Substitutions in a minibinder against a Gilliamella CDI immunity protein

The starting design was a 76-residue helical minibinder that laid its first helix across an acidic surface of the target, a CDI immunity protein domain-containing protein from Gilliamella. All structures and binding outcomes here were computed, not measured.

Target sequence: MSNKIEWLSKVEKYIIENGGVDLYYLLETMYNEEKMNFLQFIYDASRGIGCDVHEGLGYALDQDYDSPDDFKNVDFYVGEMDSSELTPQHFVELMQVISDSYIDAHPKDKASIEHYMSKLRERYS

Starting binder: GLTERELRRELFRIQFLKRVTRAALRAVADPENSRMPEFPDDVGGPAFEENKRNPEFLEAFLEQLKREEAEVEAAL

A model of the two together, with the target as the first chain:
């Protein structure tokens, strides 16, 4: 029980049922490997920068491409093959749900998270 | 030569290394807002470790990875 992130697990069912199984797995793995930094995660996303937990688990946004115009959908890299993808707009909505739960558990980060979510939403409107 | 599966595995690793190298370049350029990434243990040797914060070295490494990527893509 001490290894479970309460704020993330509260939204597990919703995220998984709405196309976010790999997004949830990525965040859960970041925590289990002691690499969780959600403030940095959302800040990077707001700038179009994805995240690699390790070789075999990551995701990419537009600035991760040689040409950002090649970015069409949010791709997750699980194992040696692409596992799932989300439209950018759907990704933003899932990130909002996760961010709301994070804010409930970390109210001192509310202003920063809301600012980064505003930028992310603007980026992929 | 390599099978299609082996080529796709190589491509996956090259693309991962490109992302890590870009993250390192960002961290060198903007250390207050970017965290230096961890390169896999099997990338380079002592010379790489001494140069992984050198932007000119990182740019050259990124260009090498792009060339290797193109070769793998052509083989697929």
């Amino acid at each position: 029980m001490s290894n479970k992130i309460e704020w993330l697990s509260k939204v597990e069912k919703y995220i998984i049922e709405n196309g976010g199984v790999d997004l949830y797995y990525l965040l859960e793995t970041m925590y289990n490997e002691e690499k969780m930094n959600f403030l940095q995660f959302i800040y990077d996303a707001s700038r179009g920068i994805g995240c690699d937990v390790h070789e075999g688990l990551g995701y990419a946004l537009d600035q991760d491409y040689d040409s950002p115009d090649d970015f069409k959908n949010v791709d997750f890299y699980v194992g040696e093959m692409d596992s799932s993808e989300l439209t950018p707009q759907h990704f933003v909505e899932l990130m909002q749900v996760i961010s709301d739960s994070y804010i409930d558990a970390h109210p001192k980060d509310k202003a920063s998270i809301e600012h980064y979510m505003s930028k992310l939403r603007e980026r992929y409107s | 030569g390599l099978t299609e599966r082996e080529l796709r595995r190589e491509l996956f690793r090259i693309q991962f290394l490109k992302r890590v190298t870009r993250a390192a370049l960002r961290a060198v350029a903007d250390p207050e807002n970017s965290r230096m990434p961890e390169f896999p243990d099997d990338v380079g040797g002592p010379a790489f470790e001494e140069n992984k914060r050198n932007p000119e070295f990182l740019e050259a490494f990124l260009e090498q990875l792009k060339r290797e990527e193109a070769e793998v893509e052509a083989a697929l």

Along that helix, Arg9, Arg13 and Arg19 formed salt bridges with the target's Glu80, Glu55 and Asp52, respectively, with Phe12 and Phe16 packed among them. The binder's Lys18, Arg22 and Lys66 converged on target Asp66, while its Arg26 and Asn33 extended the interface to target Ile49, Gln40 and Tyr43. Each variant was made from the best design so far, the baseline, and compared with it.

R19M replaced the binder arginine that paired with target Asp52 and lay against Tyr77, both in strands. It was expected to weaken the complex greatly, and no reliable binding mode emerged. Methionine is long but uncharged, so the lost salt bridge probably mattered.

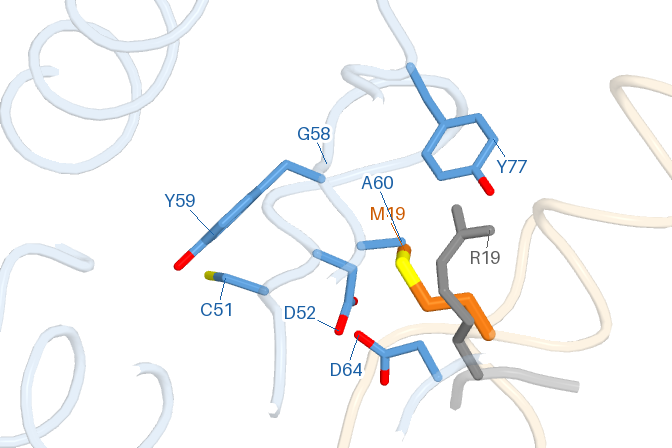
R19M near target Asp52, Asp64 and Tyr77, with the old side chain gray, the new one orange and target residues blue. The close-ups each come from a single predicted structure, whose polar contacts are dashed; only those that persist from model to model count as bonds in the text.

R26K changed a first-helix arginine that rested on the target's loop residue Ile49. Following this substitution, the target was predicted to be bound far worse, and the binder could not be placed with confidence. The charge was kept, suggesting that arginine's reach or flat guanidinium group counted.

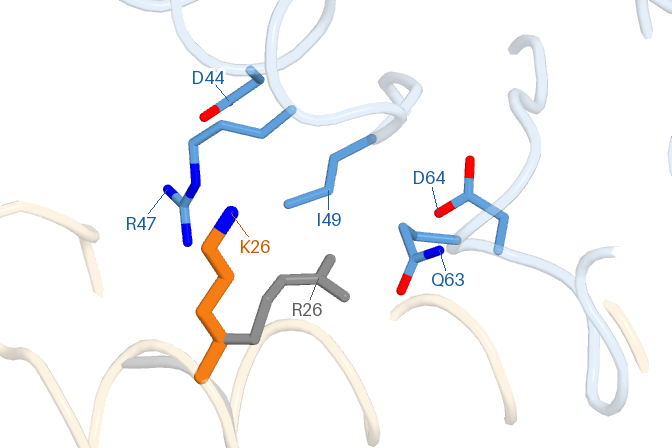
R26K overlaid on the baseline pose, near target Asp44, Ile49 and Asp64.

R22I removed a binder side chain that formed a salt bridge with target Asp66 and a hydrogen bond to the Asp64 backbone. It seemed to hurt predicted binding badly, leaving the pose uncertain. Isoleucine's side chain can make neither interaction, which was the likely cause.

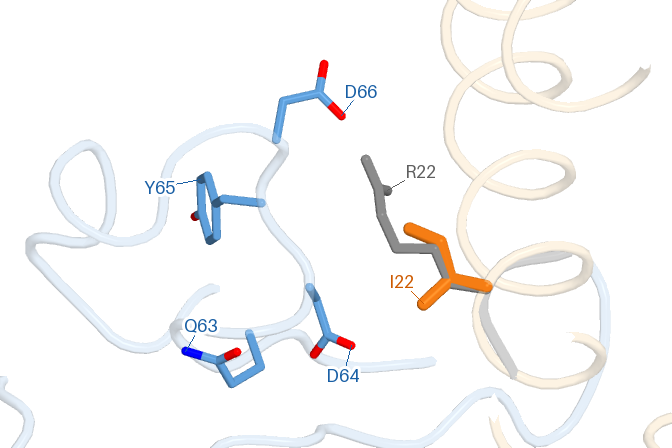
R22I overlaid on the baseline pose, beside target Asp64 and Asp66.

R35I altered a binder loop residue that had no lasting contact with the target. This form performed better than the baseline in the predictions and was carried forward. Ile35 packed against Gln40 on a target helix, while binder Phe12 lost its contact with target Gly56. A compact hydrophobic side chain may have settled where a flexible arginine had not.

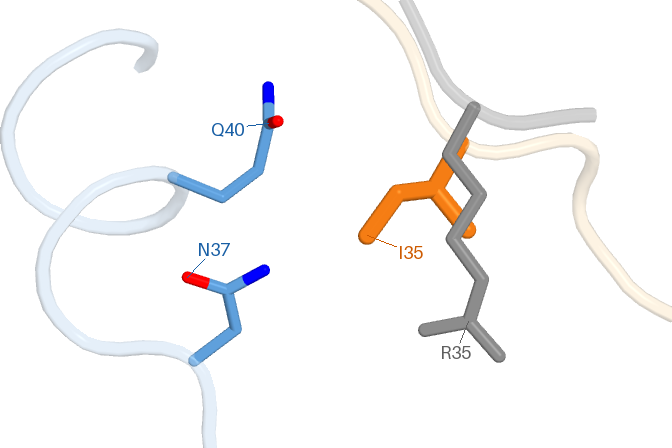
R35I beside target Asn37 and Gln40.

K66N, made on the new baseline, replaced the third-helix lysine lying against target Asp66. With it included, the binder was predicted to underperform by a wide margin, and its placement became unreliable. Shorter, neutral asparagine probably complemented the aspartate poorly.

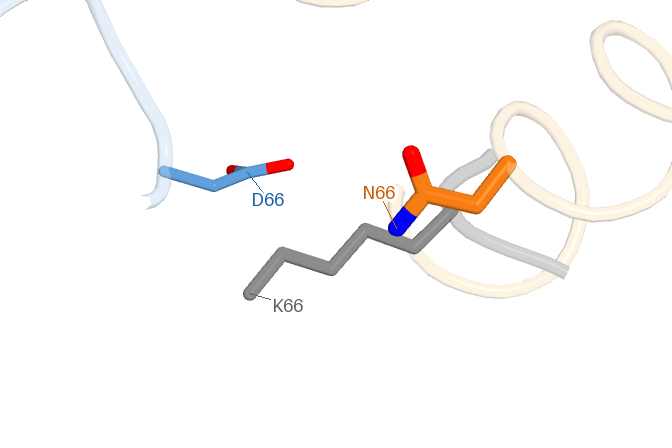
K66N beside target Asp66.

R22Y put an aromatic ring in place of the binder arginine that held target Asp64 and Asp66. It was expected to weaken the complex severely, and no convincing pose was found. Tyrosine can donate a hydrogen bond, but apparently that could not stand in for a charged guanidinium.

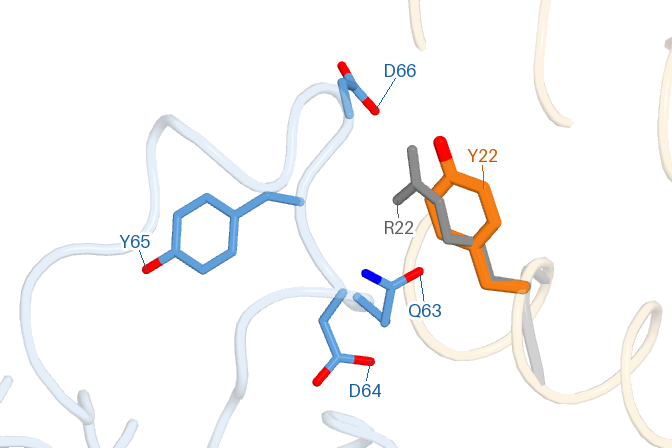
R22Y overlaid on the baseline pose, near target Asp64, Tyr65 and Asp66.

R9Y exchanged the arginine early in the first helix that packed and paired with the target's loop residue Glu80. After this substitution, modelled binding was far worse, with no dependable arrangement of the chains. Loss of the ion pair was the simplest explanation.

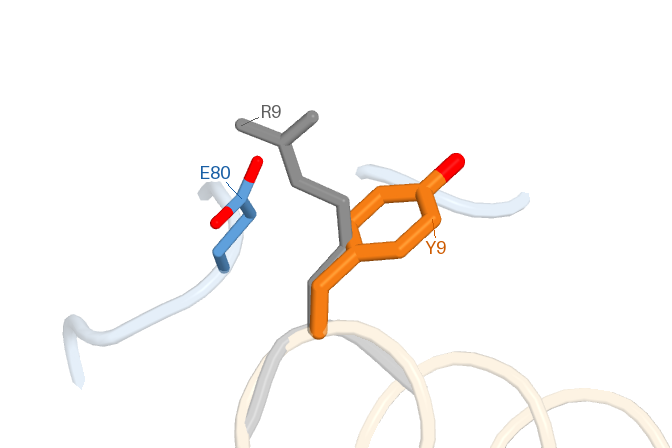
R9Y overlaid on the baseline pose, beside target Glu80.

K18R lengthened a first-helix side chain that formed a salt bridge with target Asp66. It appeared to hurt computed binding greatly. Yet Arg18 kept the bridge, binder Lys66 gained one to the same aspartate, and binder Glu69 no longer held its negative charge close by. These contacts did not explain the result.

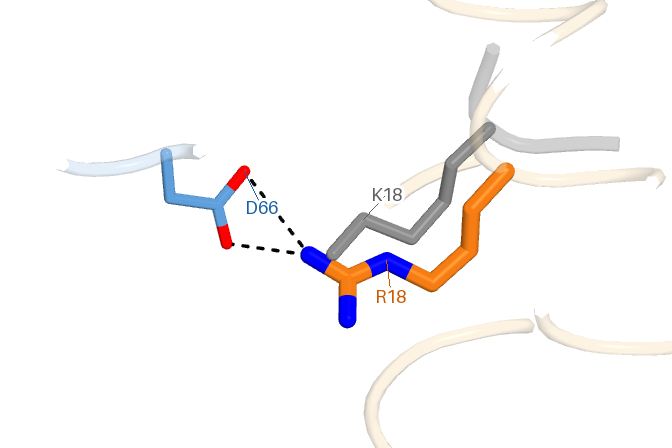
K18R beside target Asp66.

F12V removed the first-helix ring that, in this baseline, lay against target Glu55, Tyr77, Gly79 and Glu80. The valine form performed far worse in the predictions. Val12 lost Tyr77 and only grazed the other three, although binder Arg13 gained packing against target Glu55. Valine was probably too short to cover this patch.

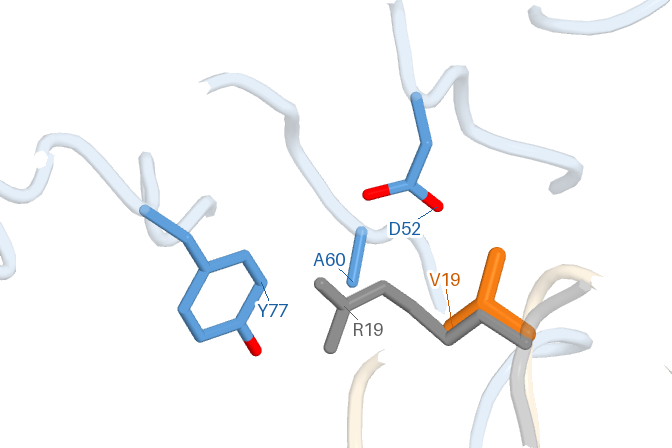
F12V among target Glu55, Tyr77, Gly79 and Glu80.

R19E reversed the binder's charge opposite target Asp52 and Tyr77. With glutamate there, predicted binding fell far below the baseline, and the pose was unresolved. Repulsion from Asp52 plausibly compounded the loss of the salt bridge, though the two effects could not be separated.

Correction of order aside, a branched side chain had been tried at this position just beforehand: R19V, which replaced the same arginine against target Asp52 and Tyr77. It was expected to weaken the complex greatly and gave no trustworthy pose, probably because valine lacks both charge and reach.

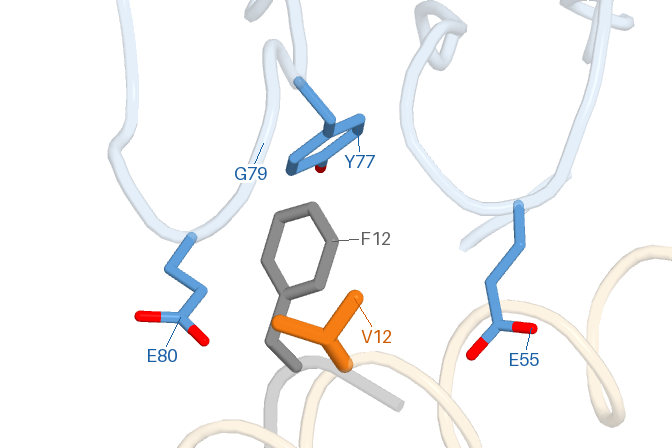
F12V and the surrounding target residues Glu55, Tyr77, Gly79 and Glu80.



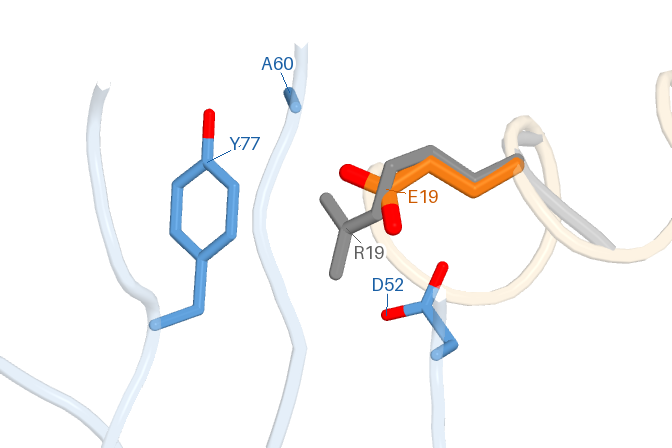
R19E overlaid on the baseline pose, near target Asp52, Ala60 and Tyr77.

K66A cut the binder lysine against target Asp66 back to a methyl group. Following this substitution, the target was predicted to be bound far worse, with no well-defined pose. Alanine suits helices, so the loss shared with K66N more likely reflected missing length and charge.

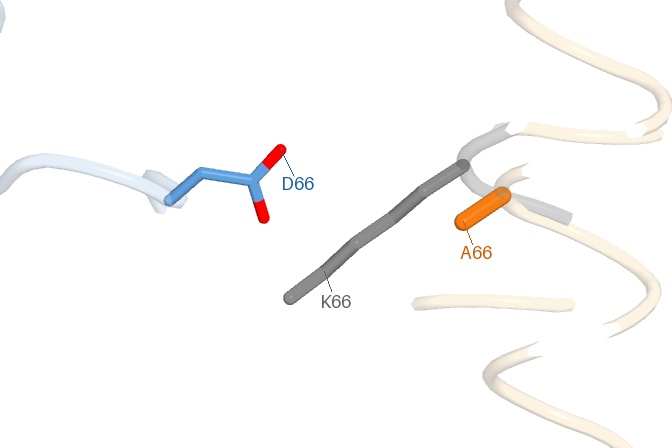
K66A beside target Asp66.

N33Q lengthened the binder loop residue that packed against target Tyr43 and hydrogen-bonded through its backbone to Gln40. It seemed to hurt predicted binding. Gln33 retained both contacts and added a hydrogen bond to Tyr43, so the contacts offered no reason for the decline.

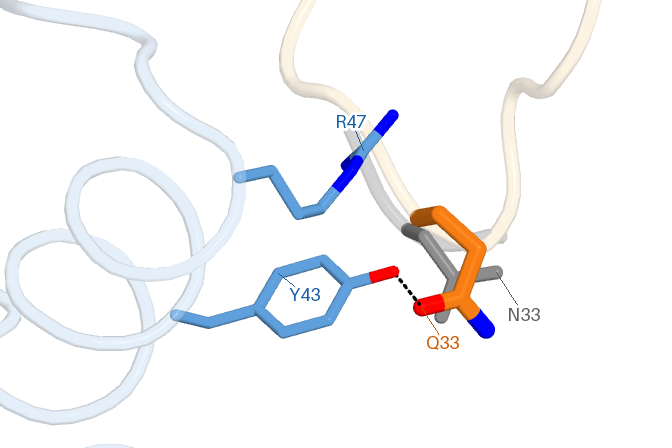
N33Q near target Tyr43 and Arg47.

F16L replaced the first-helix ring lying across target Asp52, His54 and Glu55. The leucine form was computed to perform far worse than the baseline and could not be positioned reliably. Hydrophobicity alone seemed insufficient, perhaps because this surface suited a broad, flat ring.

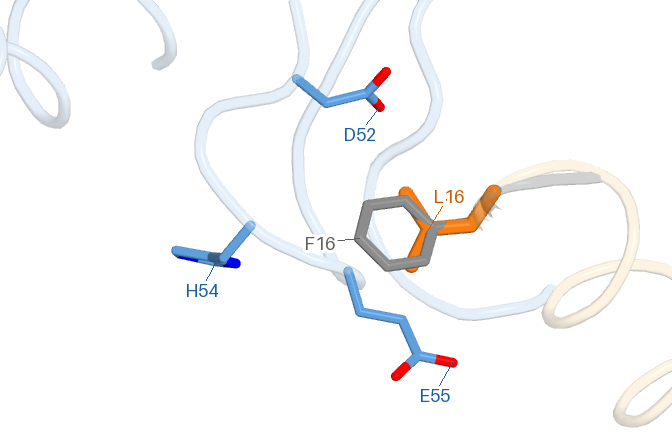
F16L overlaid on the baseline pose, against target Asp52, His54 and Glu55.

K52L changed a binder loop residue with no persistent target contact. With it included, predicted binding tracked the baseline closely, and it was not kept. Leu52 did not engage the target either, which probably explained the indifference, although binder Phe12 regained contact with target Gly56.

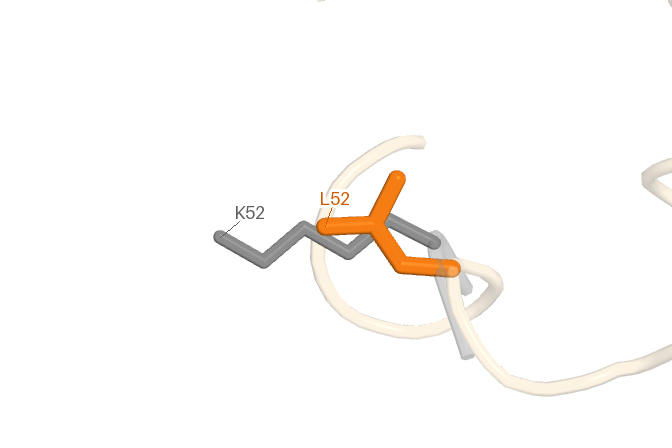
K52L, with no target residue close enough to be drawn.

R26Q placed a neutral amide where the binder's arginine rested on target Ile49. It was expected to weaken the complex greatly and left the binding mode in doubt. Together with R26K, this suggested that neither polarity nor charge alone could replace arginine's length and shape.

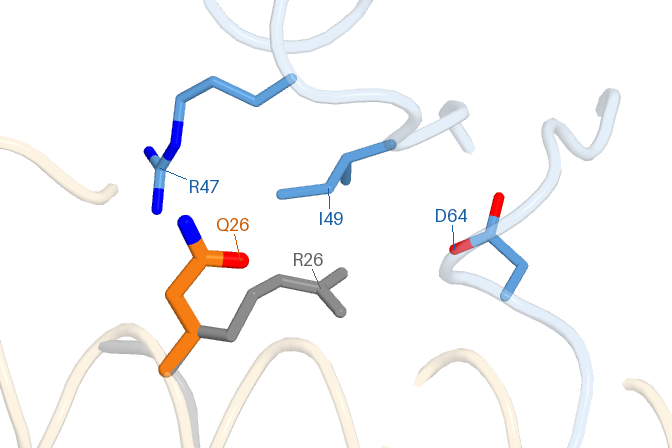
R26Q overlaid on the baseline pose, near target Arg47, Ile49 and Asp64.

F12R put a long, charged side chain in place of the binder ring against target Glu55, Tyr77, Gly79 and Glu80. Following this substitution, the target was predicted to be bound better, and the variant became the baseline. Arg12 packed against target Tyr77, Glu80 and Met81 and hydrogen-bonded to the backbones of Gly79, Met81 and Asp82. The binder's Arg8 and Arg19 also gained packing against target Met81 and Asp64, respectively. Unlike valine, arginine probably had the reach to preserve packing while donating hydrogen bonds to backbone carbonyls.

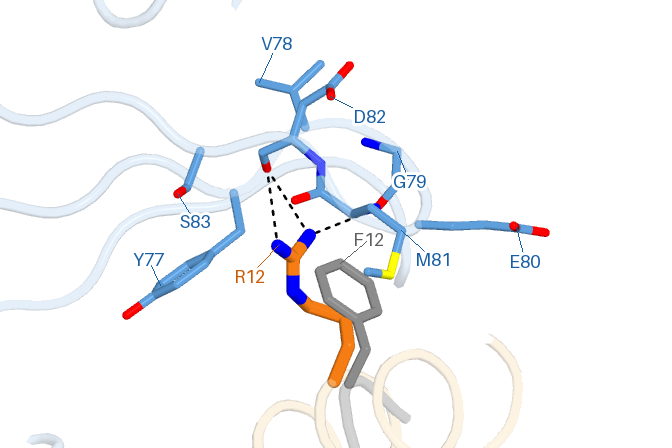
F12R beside the target segment from Tyr77 to Ser83.

The best design overall carried R35I and F12R. It was predicted to bind far better than the starting design, with a confidently modelled interface.

Final binder: GLTERELRRELRRIQFLKRVTRAALRAVADPENSIMPEFPDDVGGPAFEENKRNPEFLEAFLEQLKREEAEVEAAL

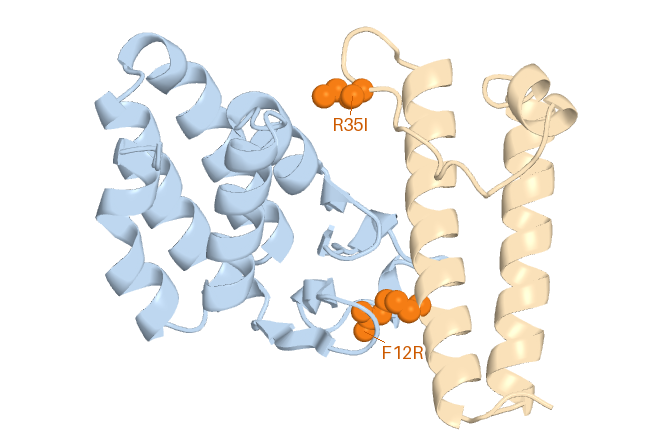
The whole final complex, with the target pale blue, the binder pale orange and the side chains changed by F12R and R35I as orange spheres.

For this target, the predictions favored a helix presenting long, positive side chains: Arg9 to target Glu80, Arg19 to Asp52, and Arg22 to Asp66 and the Asp64 backbone. Binder Arg13 paired with target Glu55 but was never varied. Around target Asp66, lysine was preferred at binder positions 18 and 66. The predictions also favored arginine at 12 for the target backbone from Gly79 to Asp82, phenylalanine at 16 against His54, and arginine at 26 against Ile49, with the binder loop offering Asn33 and a hydrophobic Ile35 to target Tyr43 and Gln40. They argued against neutralizing or reversing the interface's positive charges, shrinking positions 12 or 16, and assuming that conservative substitutions such as K18R, R26K or N33Q would be harmless.